# Designing a nanobody against the probable transcriptional repressor TraM

Target, TraM: MNDMGSSEVNDENKEKEARYSVMTKSELEALAVSAIREHRRLLWADQAVYEEWLRASDDPSISGPVLQTLQDEYVARQKRSEAQQEELSDILDALGFVPDVPFDDDN

Starting nanobody, numbered sequentially along the chain: EVQLVESGGGLVQAGGSLRLSCAASGSFSGVYEMGWYRQAPGKQRVVVASITSSGSTEYSNSVKGRFTISRDNAKNTVYLQMNSLKPEDTAVYYCWLEDYKFNGYWGQGTQVTVSS

Structure prediction before any mutation:
């Protein structure tokens, strides 16, 4: 597997750099556009789930297990969104500029 | 470094209108987008409206059709025109700016109170 003298932390950092460095600028730009759209989609979707939890917490007909499920979902979404934002940052660093990506809903 | 200063909040009757302003100072090379969030007591800060550097806009469903975000690039200022205000719109409204690294910067907030 790994060489006994090899640092696994250094290998992971080099794997990240190598992944983006073998991509063309066109491929990196497409990845960045997709990641920006995903970042925005997650921002609005996470908020919709939080707002659903708020409405449920004020509704006496909603069971405790349903309320817990909604809370677990919005917490899990926050963690996923944080990870996606880190990936977006790495992609933009490799690309070297930020593409202008319009919002889809404004057409 | 970027500094954001909001103004235009206040007390207004339901059905009324308010116009919020946010003046950004500092370097904007690399400013990706600006927007408005709001935070009601005991709740998370939530996005209300966003505008990209090219003028593309997006709104939360709760304000769509009532609120309009705009910007004046010459003044480095973003605006939120809030029409048909409801008590549910009562919150502290924060100006927000996202840079090339998608780091967020926040203003101090301006209170909007909508009475019935």
């Amino acid at each position: 597997m790994n060489d006994m003298g090899s640092s696994e932390v250094n290998d992971e950092n080099k794997e990240k750099e190598a992944r983006y460095s073998v991509m063309t600028k066109s491929e990196l730009e497409a990845l960045a556009v997709s990641a920006i759209r995903e970042h925005r989609r997650l921002l609005w979707a996470d908020q919709a789930v939080y707002e659903e939890w708020l409405r449920a917490s004020d509704d006496p007909s909603i069971s405790g297990p349903v309320l817990q499920t909604l809370q677990d979902e919005y917490v899990a979404r926050q963690k996923r969104s944080e990870a996606q934002q880190e990936e977006l940052s790495d992609i933009l660093d490799a690309l070297g500029f930020v593409p202008d990506v319009p919002f889809d809903d404004d057409n | 470094e970027v500094q954001l200063v909001e103004s235009g909040g206040g007390l207004v009757q339901a059905g009324g209108s308010l116009r919020l302003s946010c003046a950004a100072s500092g370097s904007f090379s690399g400013v990706y987008e600006m927007g408005w969030y709001r935070q009601a007591p005991g709740k998370q800060r939530v996005v209300v409206a966003s505008i990209t550097s090219s003028g593309s806009t997006e709104y939360s469903n709760s304000v769509k059709g009532r609120f309009t975000i705009s910007r004046d690039n010459a003044k480095n200022t973003v605006y939120l025109q809030m029409n048909s205000l409801k008590p549910e719109d009562t919150a502290v409204y924060y100006c927000w700016l996202e840079d090339y690294k998608f780091n967020g910067y926040w203003g101090q907030g301006t209170q909007v109170t909508v009475s019935s």

No experiments stand behind these structures and binding outcomes; all are computed predictions.

## Round 1: T52Y + F102Y

Is T52Y + F102Y good or bad for predicted binding?

Result: Bad. The binder gains a bulky ring in CDR2 and a hydroxyl in CDR3. Neither the starting design nor this variant can be placed reliably on the target, so there are no contacts to explain the drop.

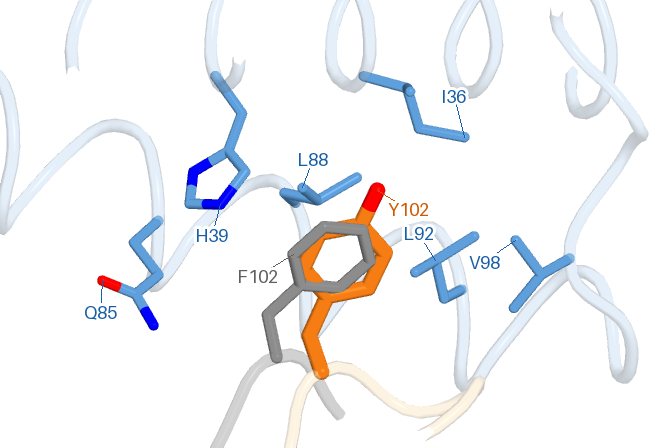
F102Y near target H39, L88 and L92, with the old side chain gray, the new one orange and target residues blue. Only one of the repeated predictions is pictured each time, with dashes for its possible hydrogen bonds; the text counts only contacts that most of the models share.

## Round 2: T52V + S54G + Y100M

What would you expect T52V + S54G + Y100M to do to binding?

Result: Probably weaken it, by the prediction. The binder gives up two CDR2 hydroxyls and a CDR3 aromatic ring. Its position remains uncertain, and the three effects cannot be separated.

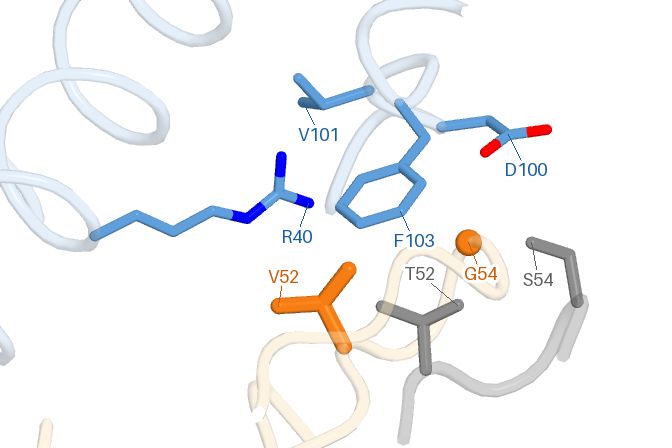
T52V and S54G with target R40, D100, V101 and F103.

## Round 3: F102G

Following F102G, how does the binder compare with the best design so far?

Result: It is predicted to bind worse than that design, still the starting one. Glycine removes a large hydrophobic side chain and loosens CDR3. Either could matter, but there is no dependable model of the complex to consult.

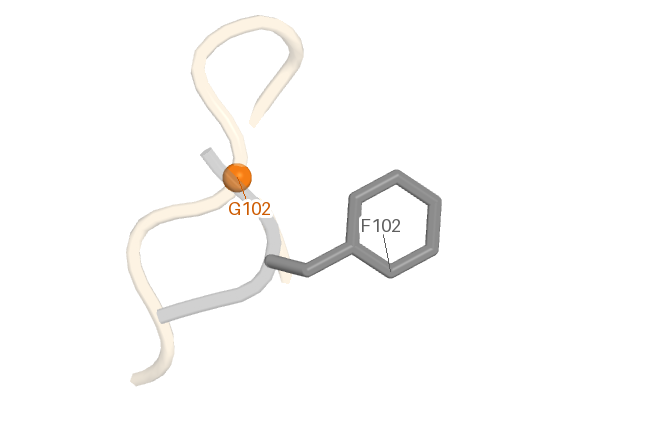
F102G, with the old binder laid onto the new pose and no target residue close enough to draw.

## Round 4: N103D

Does N103D weaken the predicted interaction?

Result: No, it is essentially unaffected. This CDR3 substitution adds a negative charge with little change in shape. The binder still has no settled placement, and the substitution is not kept.

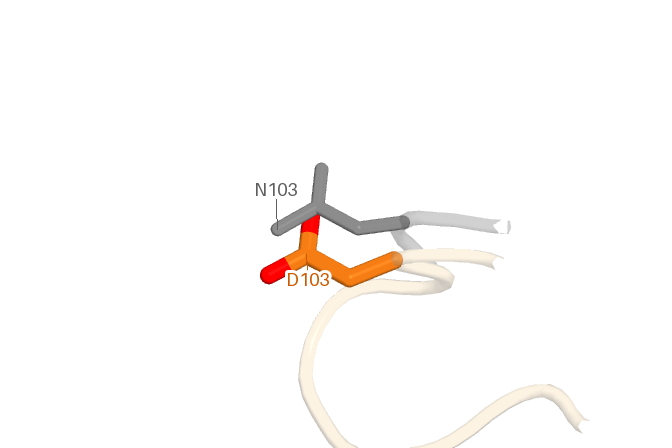
N103D, with no target residue close enough to draw.

## Round 5: S56G + F102L

Does S56G + F102L sacrifice binding strength?

Result: Yes, predicted strength falls. CDR2 loses a hydroxyl, and binder position 102 stays hydrophobic but loses its ring. With both complexes uncertain, contacts offer no explanation.

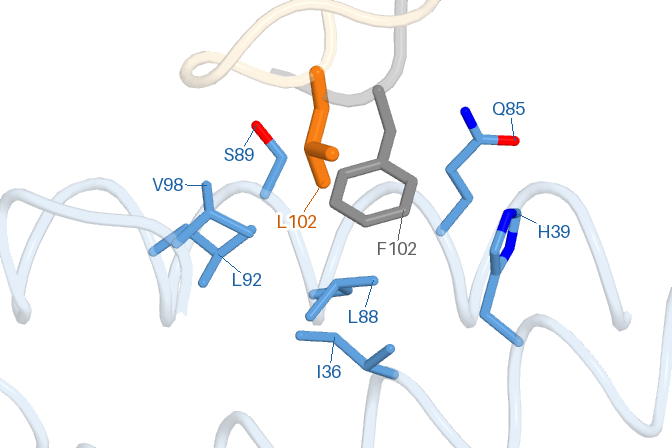
F102L with target I36, H39, L88, L92 and V98.

## Round 6: E58L

Is E58L good or bad for predicted binding?

Result: Good. A credible complex emerges, with the binder's new CDR2 leucine resting against target W44 and F103. These aromatic side chains plausibly suit a hydrophobic neighbor better than a charged glutamate, which is costly to take out of water. E58L is carried forward as the best design so far.

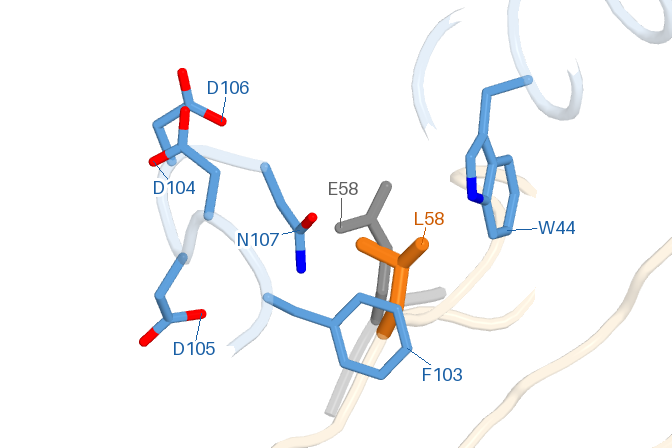
E58L with target W44, F103, D104 and D105.

## Round 7: Y32K + S54T + Y59E

What would you expect Y32K + S54T + Y59E to do to binding?

Result: Probably weaken it greatly; the prediction no longer places the binder reliably. Beforehand, binder Y32 in CDR1 hydrogen-bonds to target R40 and lies against target V98. In CDR2, S54 hydrogen-bonds to target D100, and Y59 grazes target W44 and N107. Lysine near R40 could be repelled, but any of the substitutions may contribute.

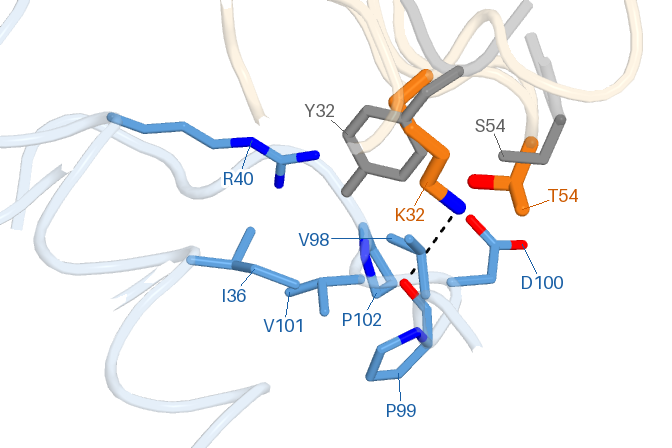
Y32K and S54T with target R40, V98 and D100.

## Round 8: L58D + F102G

Following L58D + F102G, how does the binder compare with the best design so far?

Result: It is predicted to bind far worse, and its placement becomes doubtful. Aspartate returns a negative charge to where binder L58 meets target W44 and F103. Glycine removes the ring that binder F102 sets among target H39, L88, L92 and V98. Both probably cost hydrophobic contact, in unknown shares.

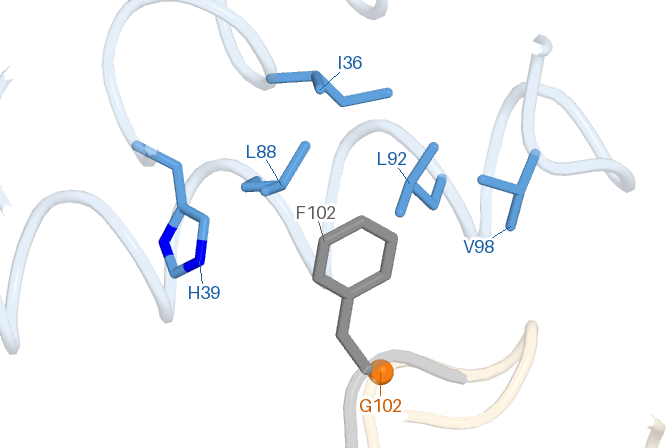
F102G laid onto the earlier design's pose, with target H39, L88, L92 and V98.

## Round 9: I51W

Does I51W weaken the predicted interaction?

Result: Yes, it does. Binder I51 in CDR2 only brushes target F103, and with tryptophan the complex is no longer well defined. This position usually faces into a nanobody's fold, so the larger ring may distort the loop.

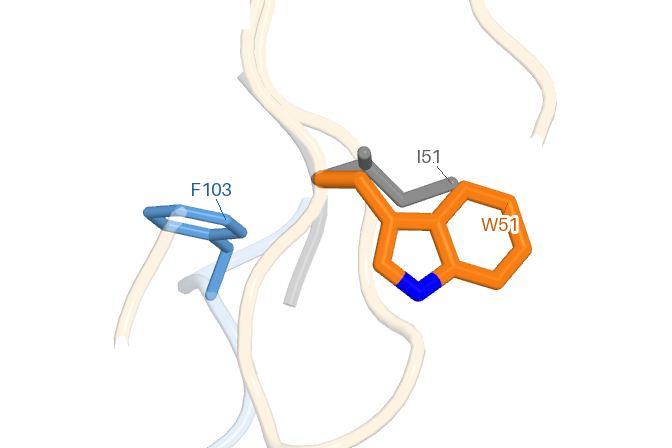
I51W laid onto the earlier design's pose, with target F103.

## Round 10: G104A

Does G104A sacrifice binding strength?

Result: No, predicted strength is preserved. Neither glycine nor alanine at this CDR3 position keeps up a contact with the target, so the extra methyl seems to have little to act on. The substitution is not kept.

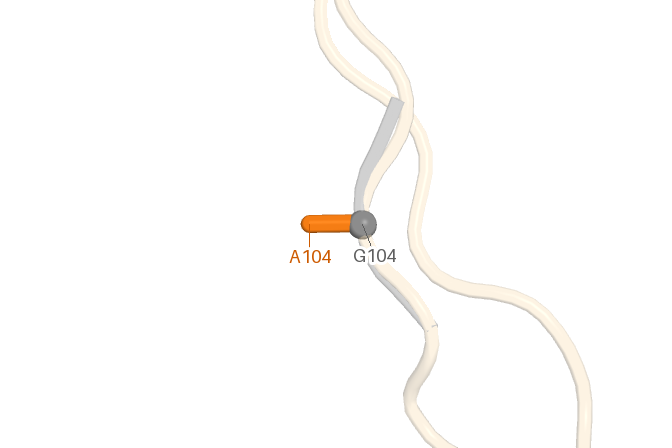
G104A, with no target residue close enough to draw.

## Round 11: Y32F

Is Y32F good or bad for predicted binding?

Result: Bad. Binder Y32 hydrogen-bonds to target R40 and touches target V98, whereas the phenylalanine variant finds no dependable placement. Only the hydroxyl is removed, which suggests that this position needs hydrogen bonding as well as a ring.

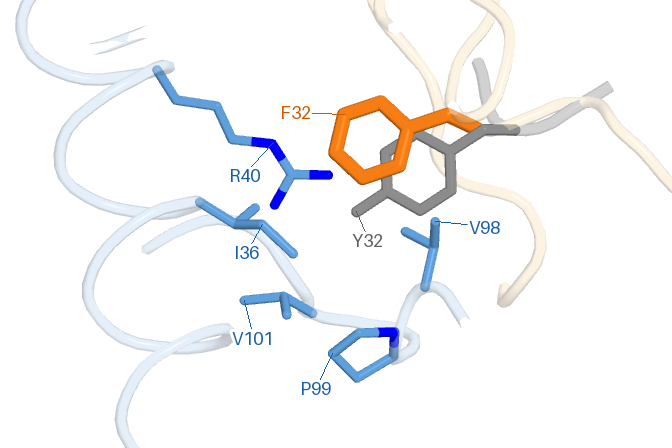
Y32F with target R40, V98, P99 and V101.

## Round 12: M34E + L58Y + E98L

What would you expect M34E + L58Y + E98L to do to binding?

Result: Probably strengthen it greatly, according to the prediction, and the binder shifts on the target. Where binder L58 meets target W44 and F103, Y58 lies along target F103, D104 and D105. A ring with a polar tip plausibly suits that aromatic and acidic stretch.

In CDR3, binder E98 lightly touches target H39 and Q85, while L98 lightly touches H39 and L43, perhaps a more comfortable match of hydrophobic side chains. Binder position 34 in CDR1 has no lasting target contact before or after.

Elsewhere, binder Y32 loses its hydrogen bond to target R40 and gains one to the backbone of target V101. Binder E33 bonds to the backbone of target F103, and binder Y37 meets target W44. The framework's K43 and Q44 lose their contacts with target L54 and Y50, respectively. No single substitution can take the credit, and all three enter the best design so far.

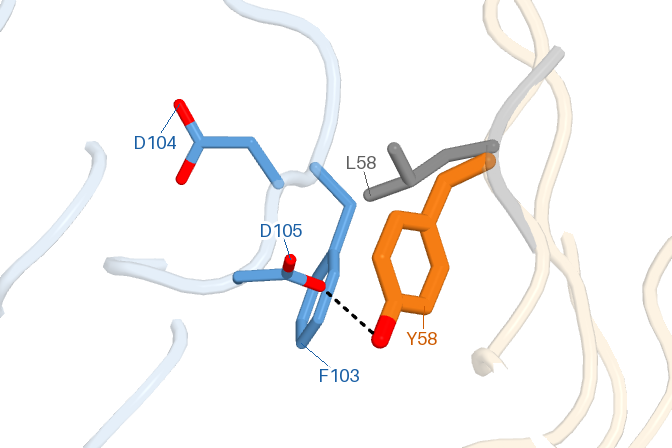
L58Y with target F103, D104 and D105, the old binder laid onto the new pose.

## Round 13: Y58A + N103Q

Following Y58A + N103Q, how does the binder compare with the best design so far?

Result: It is predicted to bind far worse, with no trustworthy placement. Alanine strips away the binder ring that covers target F103, D104 and D105. Glutamine lengthens binder N103, possibly spoiling its hydrogen bond to target Q85. Either could account for the drop.

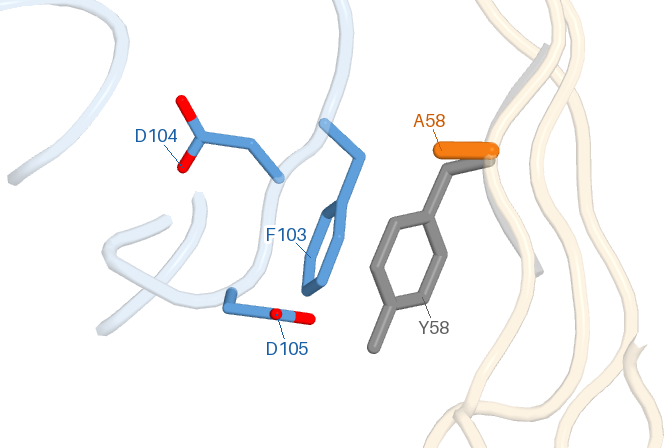
Y58A laid onto the earlier design's pose, with target F103, D104 and D105.

## Round 14: F102Y

Does F102Y weaken the predicted interaction?

Result: Yes, severely. Binder F102 nestles among target I36, H39, L88, L92 and V98, and its backbone hydrogen-bonds to H39. With tyrosine, the model loses that well-defined arrangement. The pocket is largely hydrophobic and probably lacks the room or a bonding partner for a hydroxyl.

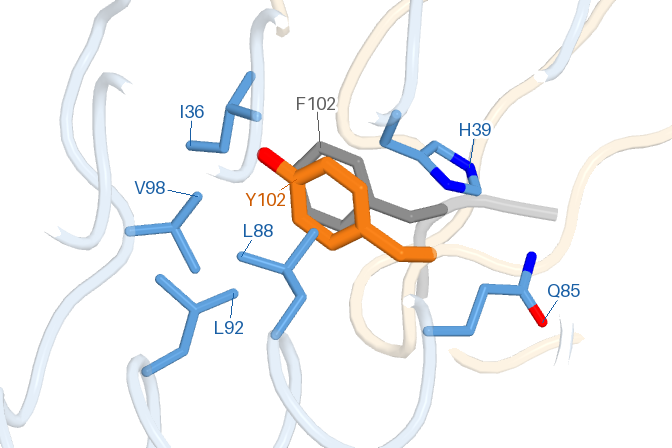
F102Y with target I36, H39, L88, L92 and V98.

## Round 15: S50E

Does S50E sacrifice binding strength?

Result: Yes, a great deal of predicted strength is lost, along with any clear placement. Binder S50 in CDR2 only skims target F103. A longer, charged glutamate may crowd that ring or be partly buried beside it, so even a light contact can leave little freedom.

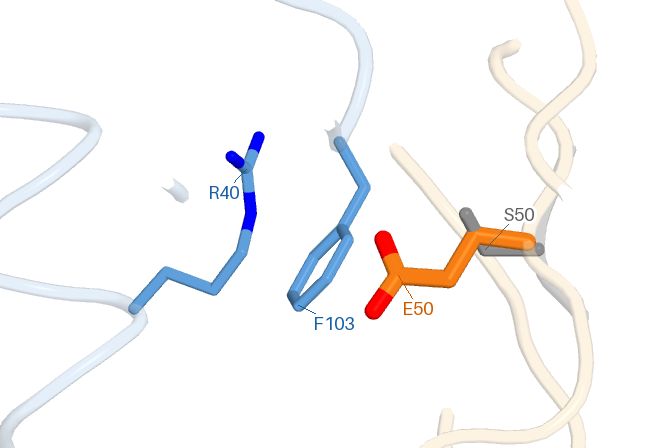
S50E laid onto the earlier design's pose, with target R40 and F103.

## Round 16: Y32N + T52Y + F102M

Is Y32N + T52Y + F102M good or bad for predicted binding?

Result: Very bad; the complex becomes uncertain. Binder Y32 contacts target I36 and V98 and hydrogen-bonds to the backbone of target P99 and V101, a reach asparagine probably lacks. Binder T52 hydrogen-bonds to target D100 and sits against it and P102, where tyrosine may be too bulky. Methionine replaces the pocket-filling ring of binder F102 with a flexible chain. The individual costs are unknown.

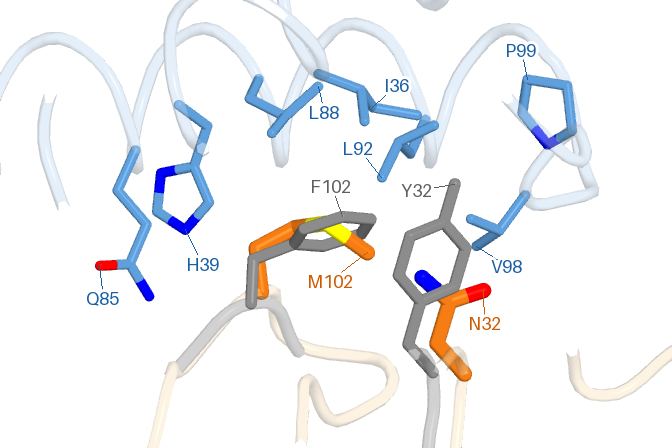
F102M and Y32N with target I36, H39, L88, L92, V98 and P99.

## Round 17: Y32T + S56M + Y58H

What would you expect Y32T + S56M + Y58H to do to binding?

Result: Probably weaken it greatly, and the predicted placement is again unreliable. All three binder positions face the target's loop. Threonine keeps a hydroxyl but is probably too short to reach the backbone as Y32 does. Methionine adds bulk where S56 touches target P102, and histidine offers a smaller ring than Y58 to target F103, D104 and D105. The blame cannot be divided.

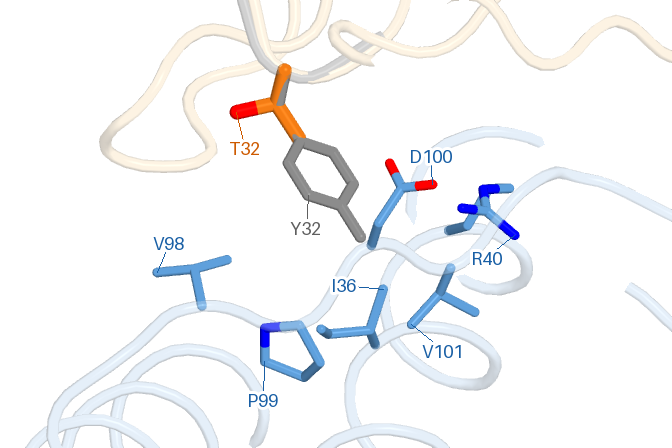
Y32T laid onto the earlier design's pose, with target I36, V98, P99 and V101.

## Round 18: Y100E + G104A

Following Y100E + G104A, how does the binder compare with the best design so far?

Result: It is predicted to bind better. In CDR3, binder Y100 touches target V98, while E100 holds no consistent contact. Binder G104 only grazes target L43, while A104 sits firmly against it. Binder Y37 also gains a hydrogen bond to target E51, binder S54 trades its hydrogen bond to target D100 for simple contact, and binder E33 loses its bond to the backbone of target F103.

The methyl against L43 is a plausible source of the gain. However, G104A alone is neutral in round 10, before the binder shifts, and neither substitution is tested alone here. Both are carried forward.

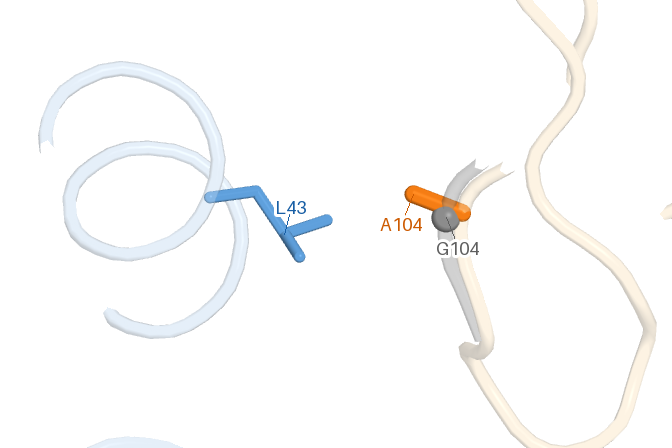
G104A with target L43.

## Round 19: E33Q + L98K

Does E33Q + L98K weaken the predicted interaction?

Result: Yes, severely, leaving no convincing complex. Binder E33 in CDR1 forms a salt bridge with target R40 and rests against target F103, and glutamine removes the charge that bridge needs. Lysine puts a positive charge where binder L98 skirts target H39 and L43. Both are plausible liabilities, and their effects are not separated.

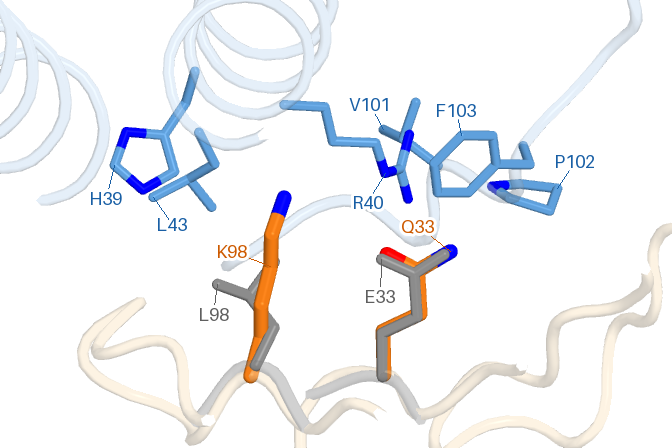
E33Q and L98K laid onto the earlier design's pose, with target H39, R40, L43 and F103.

## What the predictions favor

The best design overall comes from round 18 and carries M34E + E58Y + E98L + Y100E + G104A. It is predicted to bind far better than the starting design, with a confidently modelled interface.

Final nanobody: EVQLVESGGGLVQAGGSLRLSCAASGSFSGVYEEGWYRQAPGKQRVVVASITSSGSTYYSNSVKGRFTISRDNAKNTVYLQMNSLKPEDTAVYYCWLLDEKFNAYWGQGTQVTVSS

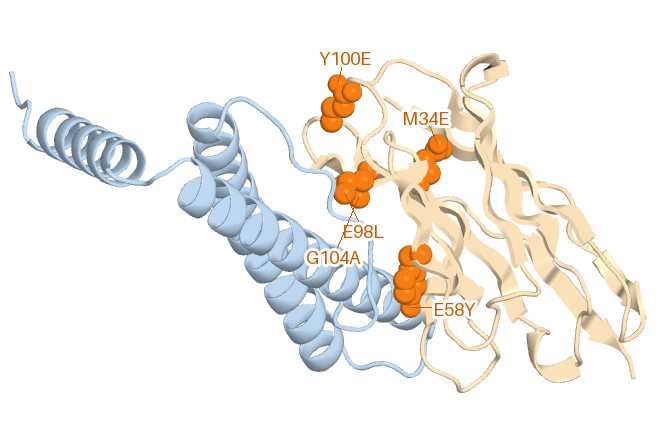
The final complex, with the target pale blue, the binder pale orange and the side chains that differ from the start as orange spheres.

On the target's helices, the predictions favor phenylalanine at binder position 102, filling the pocket of target I36, H39, L88 and L92, completed by V98 from the loop. Beside it, binder N103 and the backbone of binder K101 hydrogen-bond to target Q85, and the small binder A104 meets target L43. Target W44 is covered by binder Y37, R45, V47, W96 and W106, mostly framework residues, with hydrogen bonds from Y37 to target E51 and from W106 to target Q47.

Along the target's loop, the predictions favor tyrosine at binder position 32 for backbone hydrogen bonds, and small hydroxyl-bearing residues at 52, 54 and 56 around target D100. Binder position 58 does best with a sizeable side chain that can cover target F103, either leucine or, in the final design, a tyrosine that also bonds to target D105. An acidic residue at binder position 33 pairs with target R40.

The changes to avoid most clearly, because they are tested alone, are removing the hydroxyl of binder Y32, replacing binder F102 with tyrosine or glycine, and putting glutamate at binder position 50 or tryptophan at 51. The starting glutamate at 58 is also disfavored relative to leucine. Lysine at binder position 32 or 98 and loss of the charge at 33 are suspect too, though seen only in combinations.